# An antibody Fv against a response regulator receiver domain

The starting design is an antibody Fv that sits across helices, strands and a loop of a response regulator receiver domain-containing protein from Mucilaginibacter. None of these binders has been made or assayed; structures and binding effects alike are predictions.

Target sequence: MFRLLFIDDSKLDHIILDKLIAGIEGFKPVSHSYDGEDALKSLTDNPADCPDVIFLDIRMPRFDGWDFLEGFRDLYPALPVKPLLYVFSSSIDPTDRERALSYSYVTGFFSKPVSRPVLDLVLAACVERSKT

Starting design: VH: EVQLVESGGGLVQPGGSLKLSCAASGFSFLFTYVNWVRQAPGKGLEWVARIANVLWQYDTYYADSVKDRFTISRDDSKNTAYLQMNNLKTEDTAVYYCARGDLDDLNGFAYWGQGTLVTVSS VL: QTVVTQEPSLTVSPGGTVTLTCGSSTGAVKNGRFANWVQQKPGQAPRGLIGSTDIKFSGTPARFSGSLLGGKAALTLSGVQPEDEAEYYCLLLESLGWVFGGGTKLTVL

The predicted pose of the binder on its target:
């Protein structure tokens, strides 16, 4: 059972993800953060509690997903277990995907909303990594 | 175990075409990037092309020297990547390797095949 | 037109320590360039050693380490063995394409 943290300021998006995950074996109940800065602080303060998977929304007020990725750069080497991090964006701008590639710890990039086919891929990646 | 086997090399005249295959076995082909790298006789390594995975919508990237002549592709159901080479030139003569990272370092060049020789000569 | 620069050749005694460097014409090398180090022995296919500046691949001997040093990527071999005699390539992500350096021929004498 894999742990997933969803970082997104939209309460509706969190409800949608909860409903999708409830129909899928292999994930624990989703951990929710509505504020990227709070999420980064929590992971910094308690790195042993880092999840297996992070879903990160780019567009958030005041402290966006890019700000999170910059702060996560300093945290990532110190994590005892490295999470698979996925960026989600409603943007159709291809430069956002190119920018996401510049972060070594970003595993993938998807458009919002989160869908069942994307969750199936994410679960498959978790399973493949656990074999190592 | 991870294995990469290139095939499809051979002798071709300038202006001709050739399609290379890179057959992978082992875990994680679905989630890795695939690169083509070439080495001209007596020369160093030159990166040719990369194709990303499904988690990045299969984005492709090319060296300027081959852009618009070469096309990288993949078939995840066959664990195989391809390099279609068109309008070949004598300077494309090289051993062609496929290389990939693994799940923990998708941008890495961890695993390499043994190469397939392409000779472009009249 | 990016150039990635390596020492053309280096010599080290068995048991010695040597550092190979990898610089870019476009500026200081940082972790976002994903520096890789690849070994190639005569007549053999290349073998990956290190990715993302300092991440050792499976099977890379402990005597190899990667780092950033003075605005360059660096590969340090500590306790060099005769079988380490090879050519060593670095490669850097430049924009969205990869660029190999010219390679360093390491001689172990």
């Amino acid at each position: 059972m894999f742990r997933l943290l969803f970082i997104d300021d939209s309460k509706l998006d969190h409800i949608i993800l909860d409903k999708l995950i409830a129909g899928i074996e292999g994930f624990k109940p989703v951990s929710h953060s509505y504020d990227g800065e709070d999420a980064l602080k929590s992971l910094t303060d308690n790195p042993a509690d880092c999840p297996d998977v992070i879903f990160l929304d780019i567009r958030m007020p005041r402290f966006d997903g890019w700000d999170f990725l910059e702060g996560f750069r300093d945290l990532y080497p110190a994590l005892p277990v490295k999470p698979l991090l996925y960026v989600f964006s409603s943007s159709i701008d291809p430069t956002d995907r190119e920018r996401a590639l510049s972060y070594s710890y970003v595993t993938g990039f998807f458009s919002k909303p989160v869908s069942r086919p994307v969750l199936d891929l994410v679960l498959a990646a978790c399973v493949e990594r656990s074999k190592t | 175990e991870v294995q990469l086997v290139e095939s499809g090399g051979g002798l071709v005249q300038p202006g001709g075409s050739l399609k290379l295959s890179c057959a992978a076995s082992g875990f994680s082909f679905l989630f890795t990037y695939v690169n083509w790298v070439r080495q001209a006789p007596g020369k160093g390594l030159e990166w040719v092309a990369r194709i990303a995975n499904v988690l990045w919508q299969y984005d492709t990237y090319y060296a300027d020297s081959v852009k618009d002549r070469f096309t990288i592709s993949r078939d995840d159901s066959k664990n195989t990547a391809y390099l279609q080479m068109n309008n070949l030139k004598t300077e494309d003569t090289a051993v062609y390797y496929c290389a990939r990272g693994d799940l923990d370092d998708l941008n890495g060049f961890a695993y390499w095949g043994q190469g397939t020789l392409v000779t472009v000569s009249s | 037109q990016t150039v990635v620069t390596q020492e053309p050749s280096l010599t080290v005694s068995p048991g010695g320590t040597v550092t190979l460097t990898c610089g870019s014409s476009t500026g200081a090398v940082k972790n976002g360039r994903f520096a890789n180090w690849v070994q190639q022995k005569p007549g053999q296919a290349p073998r990956g050693l290190i990715g993302s500046t300092d991440i050792k691949f499976s099977g890379t001997p402990a005597r190899f380490s990667g780092s950033l040093l003075g605005g360059k990527a660096a590969l340090t071999l500590s306790g060099v063995q005769p079988e380490d005699e090879a050519e060593y390539y670095c490669l850097l992500l430049e924009s969205l394409g990869w660029v190999f350096g010219g390679g360093t021929k390491l001689t172990v004498l």

Binder residues are marked HC (heavy chain) or LC (light chain), and unmarked residues belong to the target. Numbering runs sequentially along each chain and follows no antibody scheme.

CDR-H2 lies against a target strand, where HC L55 and HC Q57 hydrogen-bond to the backbone of F109. HC L55 also touches Y86 and F110, HC W56 fits between this strand and the helix bearing R97 and L101, and HC D59 forms a salt bridge with R97. HC F31 and HC L103 meet the C-terminal helix, while LC F34 rests on the loop from S102 to S104.

Each mutant is built on and compared with the reference, the best design so far.

## CDR-H2 and the target strand

It seems from the prediction that HC W56F, HC Q57N and LC N31Y, placed in the starting design, are highly unfavorable to binding. The mutant has no reliable pose, so its contacts are unknown. Phenylalanine lacks the ring NH with which tryptophan can bond to the T107 backbone, and asparagine may be too short to reach F109, but no single mutation can be blamed.

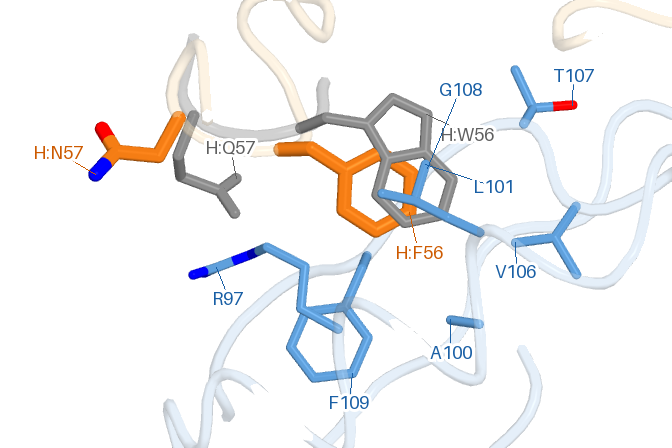
HC W56F and HC Q57N are shown with old side chains in gray, new ones in orange, and target residues including R97, T107 and F109 in blue. These views use one predicted model apiece and draw its polar contacts as dashes; the text goes by what most predictions agree on, which may be fewer bonds.

The HC Q57D, HC L103F mutant, modelled with the target, is seemingly a far weaker binder. It too cannot be placed with confidence. Aspartate cannot donate a hydrogen bond as glutamine can near F109, and a rigid ring may fit poorly where leucine lies against R129. Either could contribute.

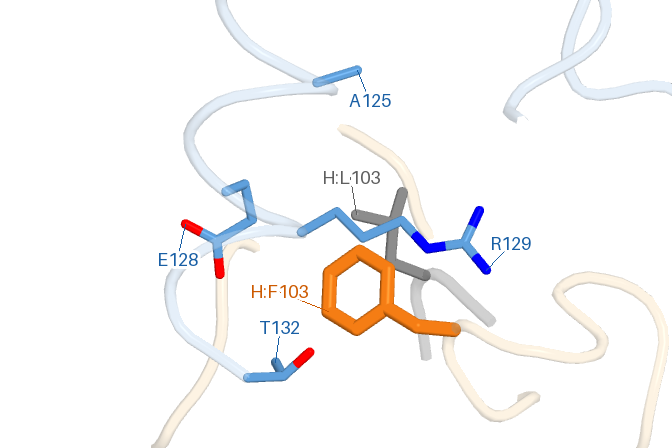
HC L103F is shown with target A125, E128, R129 and T132.

Combining HC L55F with LC N31Y gives a predicted affinity gain. HC F55 keeps the backbone bond to F109 and the contacts with Y86 and F110, and now reaches T107, L121 and A125. The larger ring plausibly fills this mostly hydrophobic patch more completely. LC Y31 meets R73, where asparagine has no lasting contact, so the credit may be shared. Both mutations enter the reference.

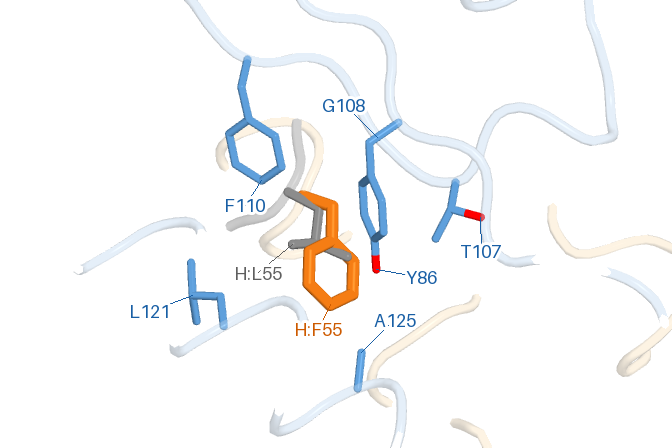
HC L55F is shown among target Y86, T107, F110, L121 and A125.

In the model, HC T32Y, HC W56F and HC Y58S together seem unfavorable to binding. HC Y32 gains a hydrogen bond to E128, and HC position 58 stays out of steady contact. HC F56, however, loses the contact with A100 and the hydrogen bonds to R97 and T107. These losses may outweigh the gain, and the reference stands.

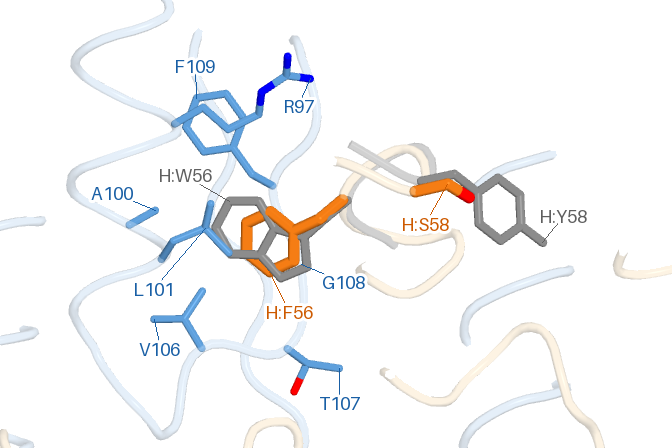
HC W56F and HC Y58S are shown with target R97, A100, L101 and T107.

## The S104 loop and the surrounding contacts

The mutant carrying HC L106P, LC F34Y and LC S52I is, as modelled, a stronger binder. LC I52 packs against S104, which serine only grazes. LC Y34 keeps S104 but gives up L101, S102 and Y103, and HC position 106 has no stable contact before or after. Better packing at S104 is one possible explanation, although proline could also stiffen CDR-H3. All three mutations are carried forward.

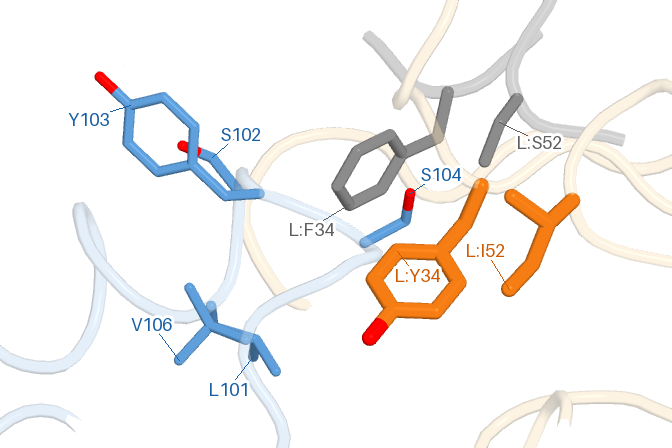
LC F34Y and LC S52I are shown beside target L101, S102, Y103 and S104.

HC Q57N with the reversion LC I52S brings a predicted affinity loss. HC Q57 hydrogen-bonds to R97 and the F109 backbone, whereas asparagine, the same amide on a shorter stalk, merely brushes R97. LC S52 likewise falls back to a glancing contact with S104. Both side chains appear to lack reach, and neither is kept.

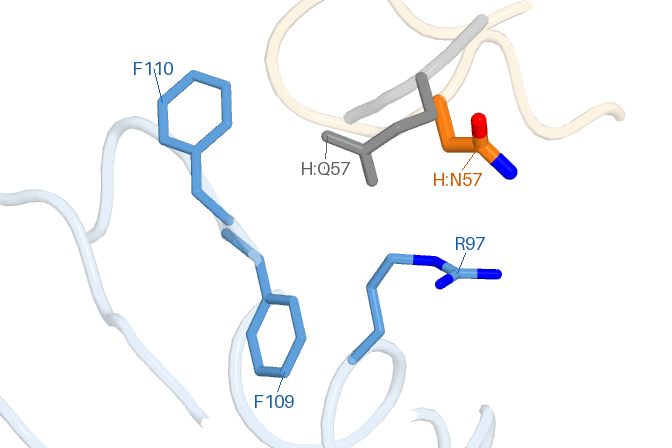
HC Q57N is shown with target R97, F109 and F110.

Placed in the reference, HC F31H, LC G32P and LC R33Q are predicted to be unfavorable to binding. HC H31 retains A125 but loses A124 and E128. LC G32 hydrogen-bonds to S104 through its backbone; proline, which has no backbone NH, loses this bonding and leans on S102 instead. LC Q33 gives up only a faint touch on S104. The first two mutations are the likelier causes, though neither is isolated.

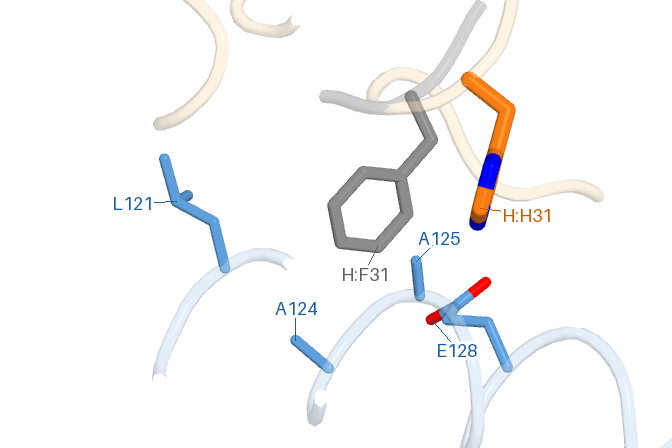
HC F31H is shown with target L121, A124, A125 and E128.

The LC Y34W mutant, modelled in the complex, is seemingly no different as a binder. Tryptophan keeps S104 and adds L101, but contacts elsewhere both come and go, with the LC Y31 backbone bond to R73 among the losses. Extra bulk appears to offer no net benefit, so tyrosine stays in the reference.

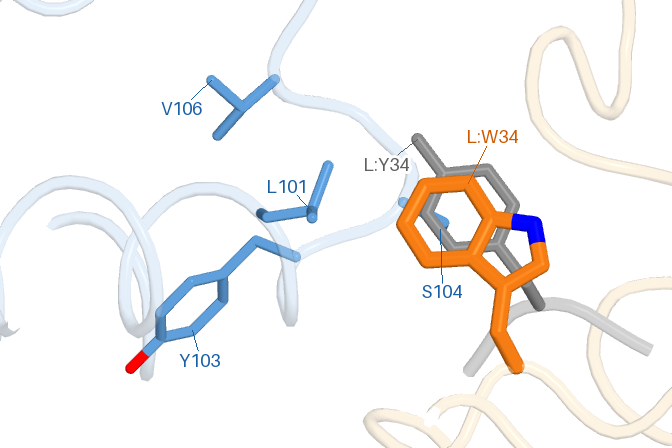
LC Y34W is shown with target L101, Y103, S104 and V106.

LC Y34H yields a predicted affinity gain. Histidine still lies against S104 and adds a hydrogen bond to the backbone of L101, near the end of its helix. Helix ends often expose carbonyls to a nearby donor, which suggests that a well-placed polar atom matters more here than ring size. This mutant becomes the reference.

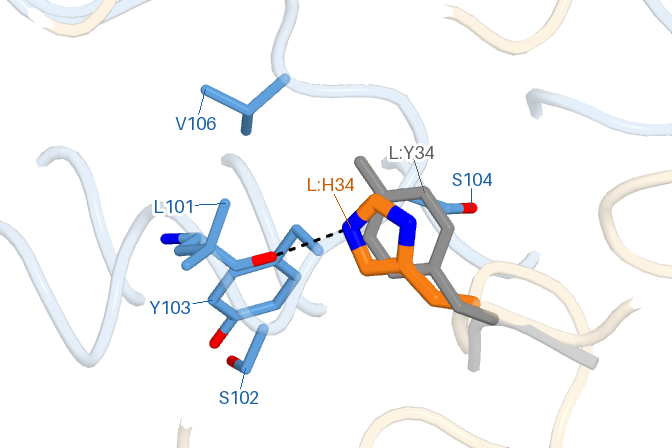
LC Y34H is shown with target L101, S102, Y103 and S104.

## CDR-H2 and the helix bearing L101

HC R50Y seems inconsequential for predicted binding. Arginine and tyrosine both only skim L101, so this position probably contributes little directly. HC Y61 and LC L96 pick up contacts with L101 to no evident advantage, and the mutation is not retained.

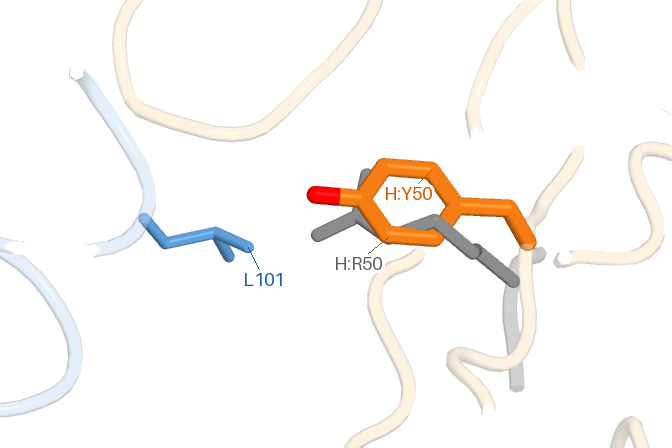
HC R50Y is shown with target L101.

The HC W56F, HC Q57S, LC L93G mutant is modelled as a weaker binder. HC F56 preserves most of the packing but loses R97 and the hydrogen bond to T107. HC S57 makes none of glutamine's bonds, and LC G93 drops a marginal contact with L101. The CDR-L1 backbone bonds to R73 and S104 also disappear, so the losses span both chains.

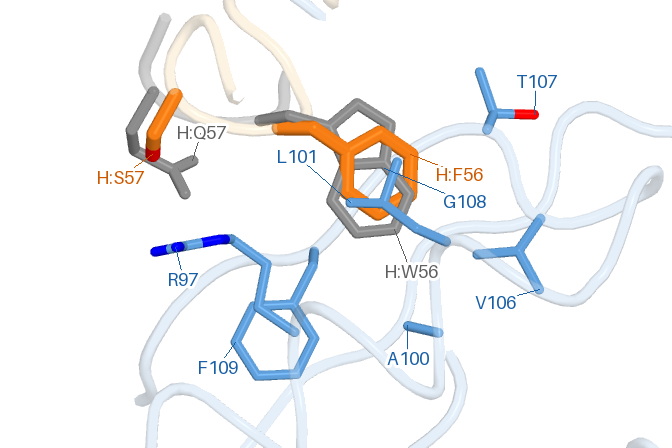
HC W56F and HC Q57S are shown with target R97, L101, T107 and F109.

HC W56T alone produces a large predicted affinity loss. Tryptophan spans R97, A100, L101 and the stretch from V106 to F109, and with threonine no dependable pose emerges. A small, branched side chain presumably cannot bridge helix and strand. This single mutation marks HC W56 as a likely anchor of the interface.

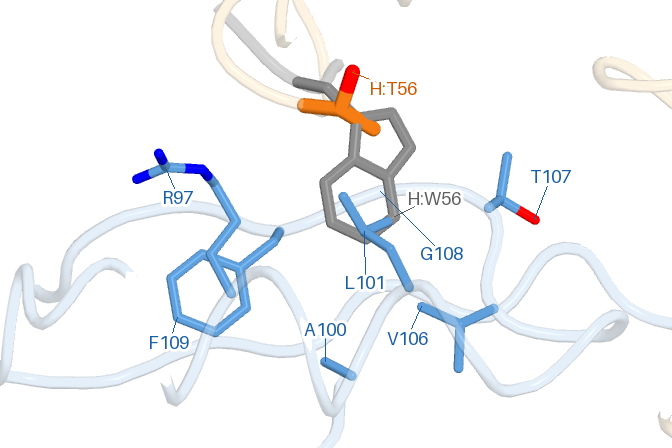
HC W56T is shown among target R97, A100, L101 and V106 to F109.

It seems that HC W56F, HC Q57S and LC L96Q, when modelled in the reference, are unfavorable to binding. HC F56 loses A100, V106 and the hydrogen bonds to R97 and T107. HC S57 only grazes R97, and LC Q96 lets go of E98. Lost CDR-H2 hydrogen bonding is again a plausible cause, although the LC mutation may add to it.

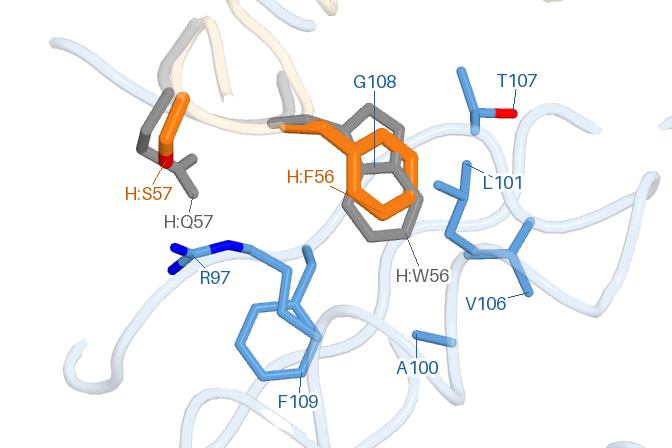
HC W56F and HC Q57S are shown beside target R97, A100, V106 and F109.

## The HC loops and the C-terminal helix

The HC S28T, HC T32Y mutant is, in the modelled complex, about as strong a binder as the reference. HC T28 hydrogen-bonds to E128 where serine simply rests against it, and HC Y32 newly brushes the same residue. Bonds to a probably exposed glutamate compete with water, which may explain why they add so little. Neither mutation is adopted.

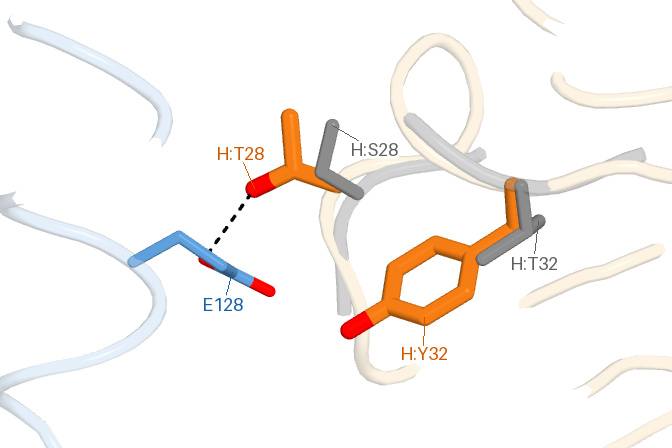
HC S28T and HC T32Y are shown with target E128.

HC W56F with HC D105N leads to a large predicted affinity loss. HC F56 loses R97 and the bond to the T107 backbone, while HC position 105 has no persistent contact as either residue. Packing on the C-terminal helix also shifts, with HC F31 leaving A124 and HC L103 leaving E128. These changes do not fully explain the size of the drop.

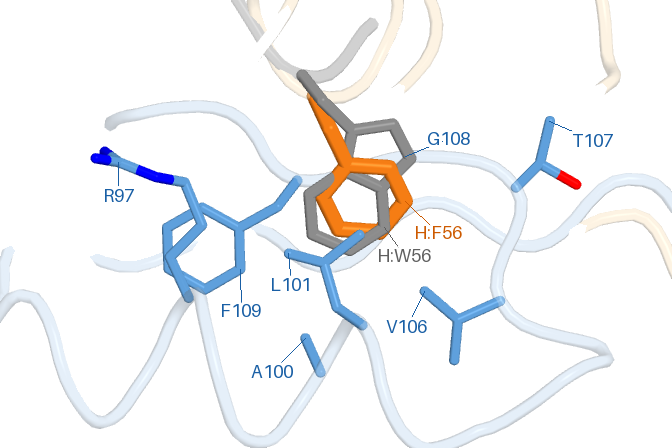
HC W56F is shown with target R97, A100, L101, T107 and F109.

HC D105N by itself seems inconsequential for computed binding. Neither aspartate nor asparagine engages the target, and a new hydrogen bond from LC S95 to E98 makes no clear difference. The reference is unchanged, but this control points to HC W56F as the main cause of the preceding loss, unless the two mutations interact.

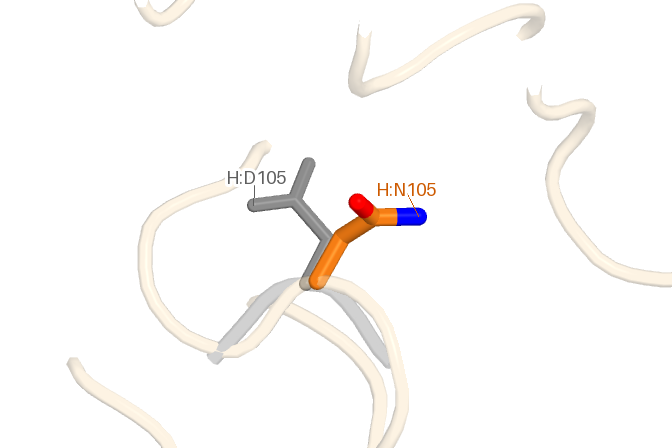
HC D105N is shown with no target residue near enough to draw.

The HC F27Y, HC L103T, LC L93V mutant, modelled with the target, is seemingly a weaker binder. HC L103 lies along E128 and R129, whose side chains offer nonpolar stems, and the shorter threonine loses both. HC Y27 trades a faint touch on E128 for packing against T132, and LC V93 loses a slight contact with L101. The missing leucine is a reasonable suspect, but it is not tested separately.

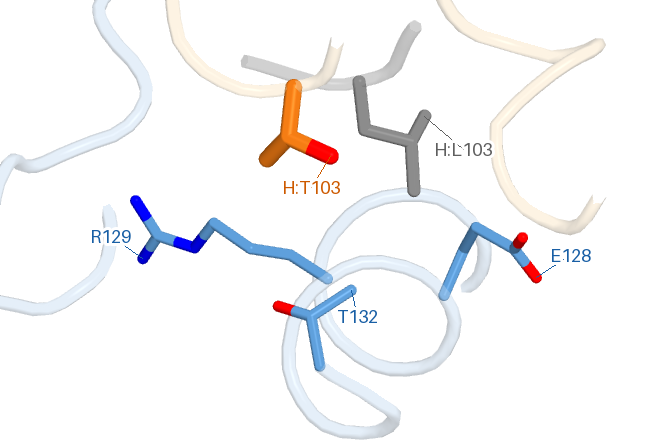
HC L103T is shown with target E128, R129 and T132.

## The interface as a whole

The best design is the reference established by LC Y34H. Relative to the start it carries HC L55F, HC L106P, LC N31Y, LC F34H and LC S52I. It is predicted to bind far better, and its interface is modelled with confidence.

Final design: VH: EVQLVESGGGLVQPGGSLKLSCAASGFSFLFTYVNWVRQAPGKGLEWVARIANVFWQYDTYYADSVKDRFTISRDDSKNTAYLQMNNLKTEDTAVYYCARGDLDDPNGFAYWGQGTLVTVSS VL: QTVVTQEPSLTVSPGGTVTLTCGSSTGAVKYGRHANWVQQKPGQAPRGLIGITDIKFSGTPARFSGSLLGGKAALTLSGVQPEDEAEYYCLLLESLGWVFGGGTKLTVL

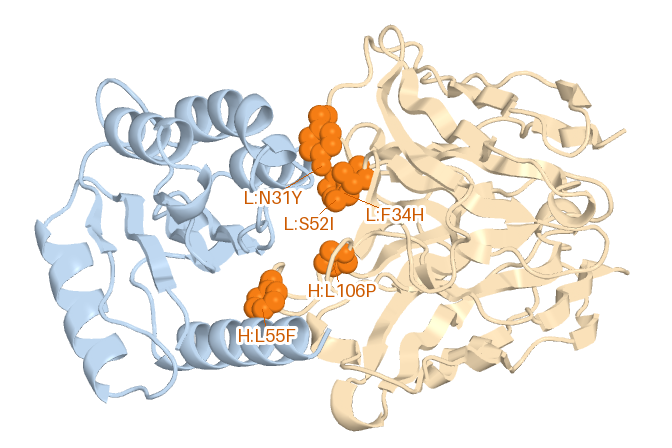
The final complex is shown with the target in pale blue, the binder in pale orange, and side chains that differ from the start as orange spheres.

The predictions favor an interface built around CDR-H2. HC position 56 calls for tryptophan, which fills the space between helix and strand and bonds to the T107 backbone. Beside it, they favor phenylalanine at HC 55 for the patch around Y86, F110 and L121, and glutamine at HC 57 to reach both R97 and F109, although these preferences rest on combined mutations.

On the LC side, the clearest preference is for histidine at LC 34, a compact ring that can bond to the L101 backbone. Tyrosine at LC 31, isoleucine at LC 52 and proline at HC 106 belong to favorable combinations. Glycine at LC 32 appears worth keeping for its backbone bonding to S104, as do the hydrophobic HC F31 and HC L103 against the C-terminal helix.

The changes to avoid are smaller side chains at HC 56 or HC 57, since every mutant containing one is predicted to bind more weakly. Extra bulk at LC 34 and added hydrogen bonds to E128 bring no predicted gain.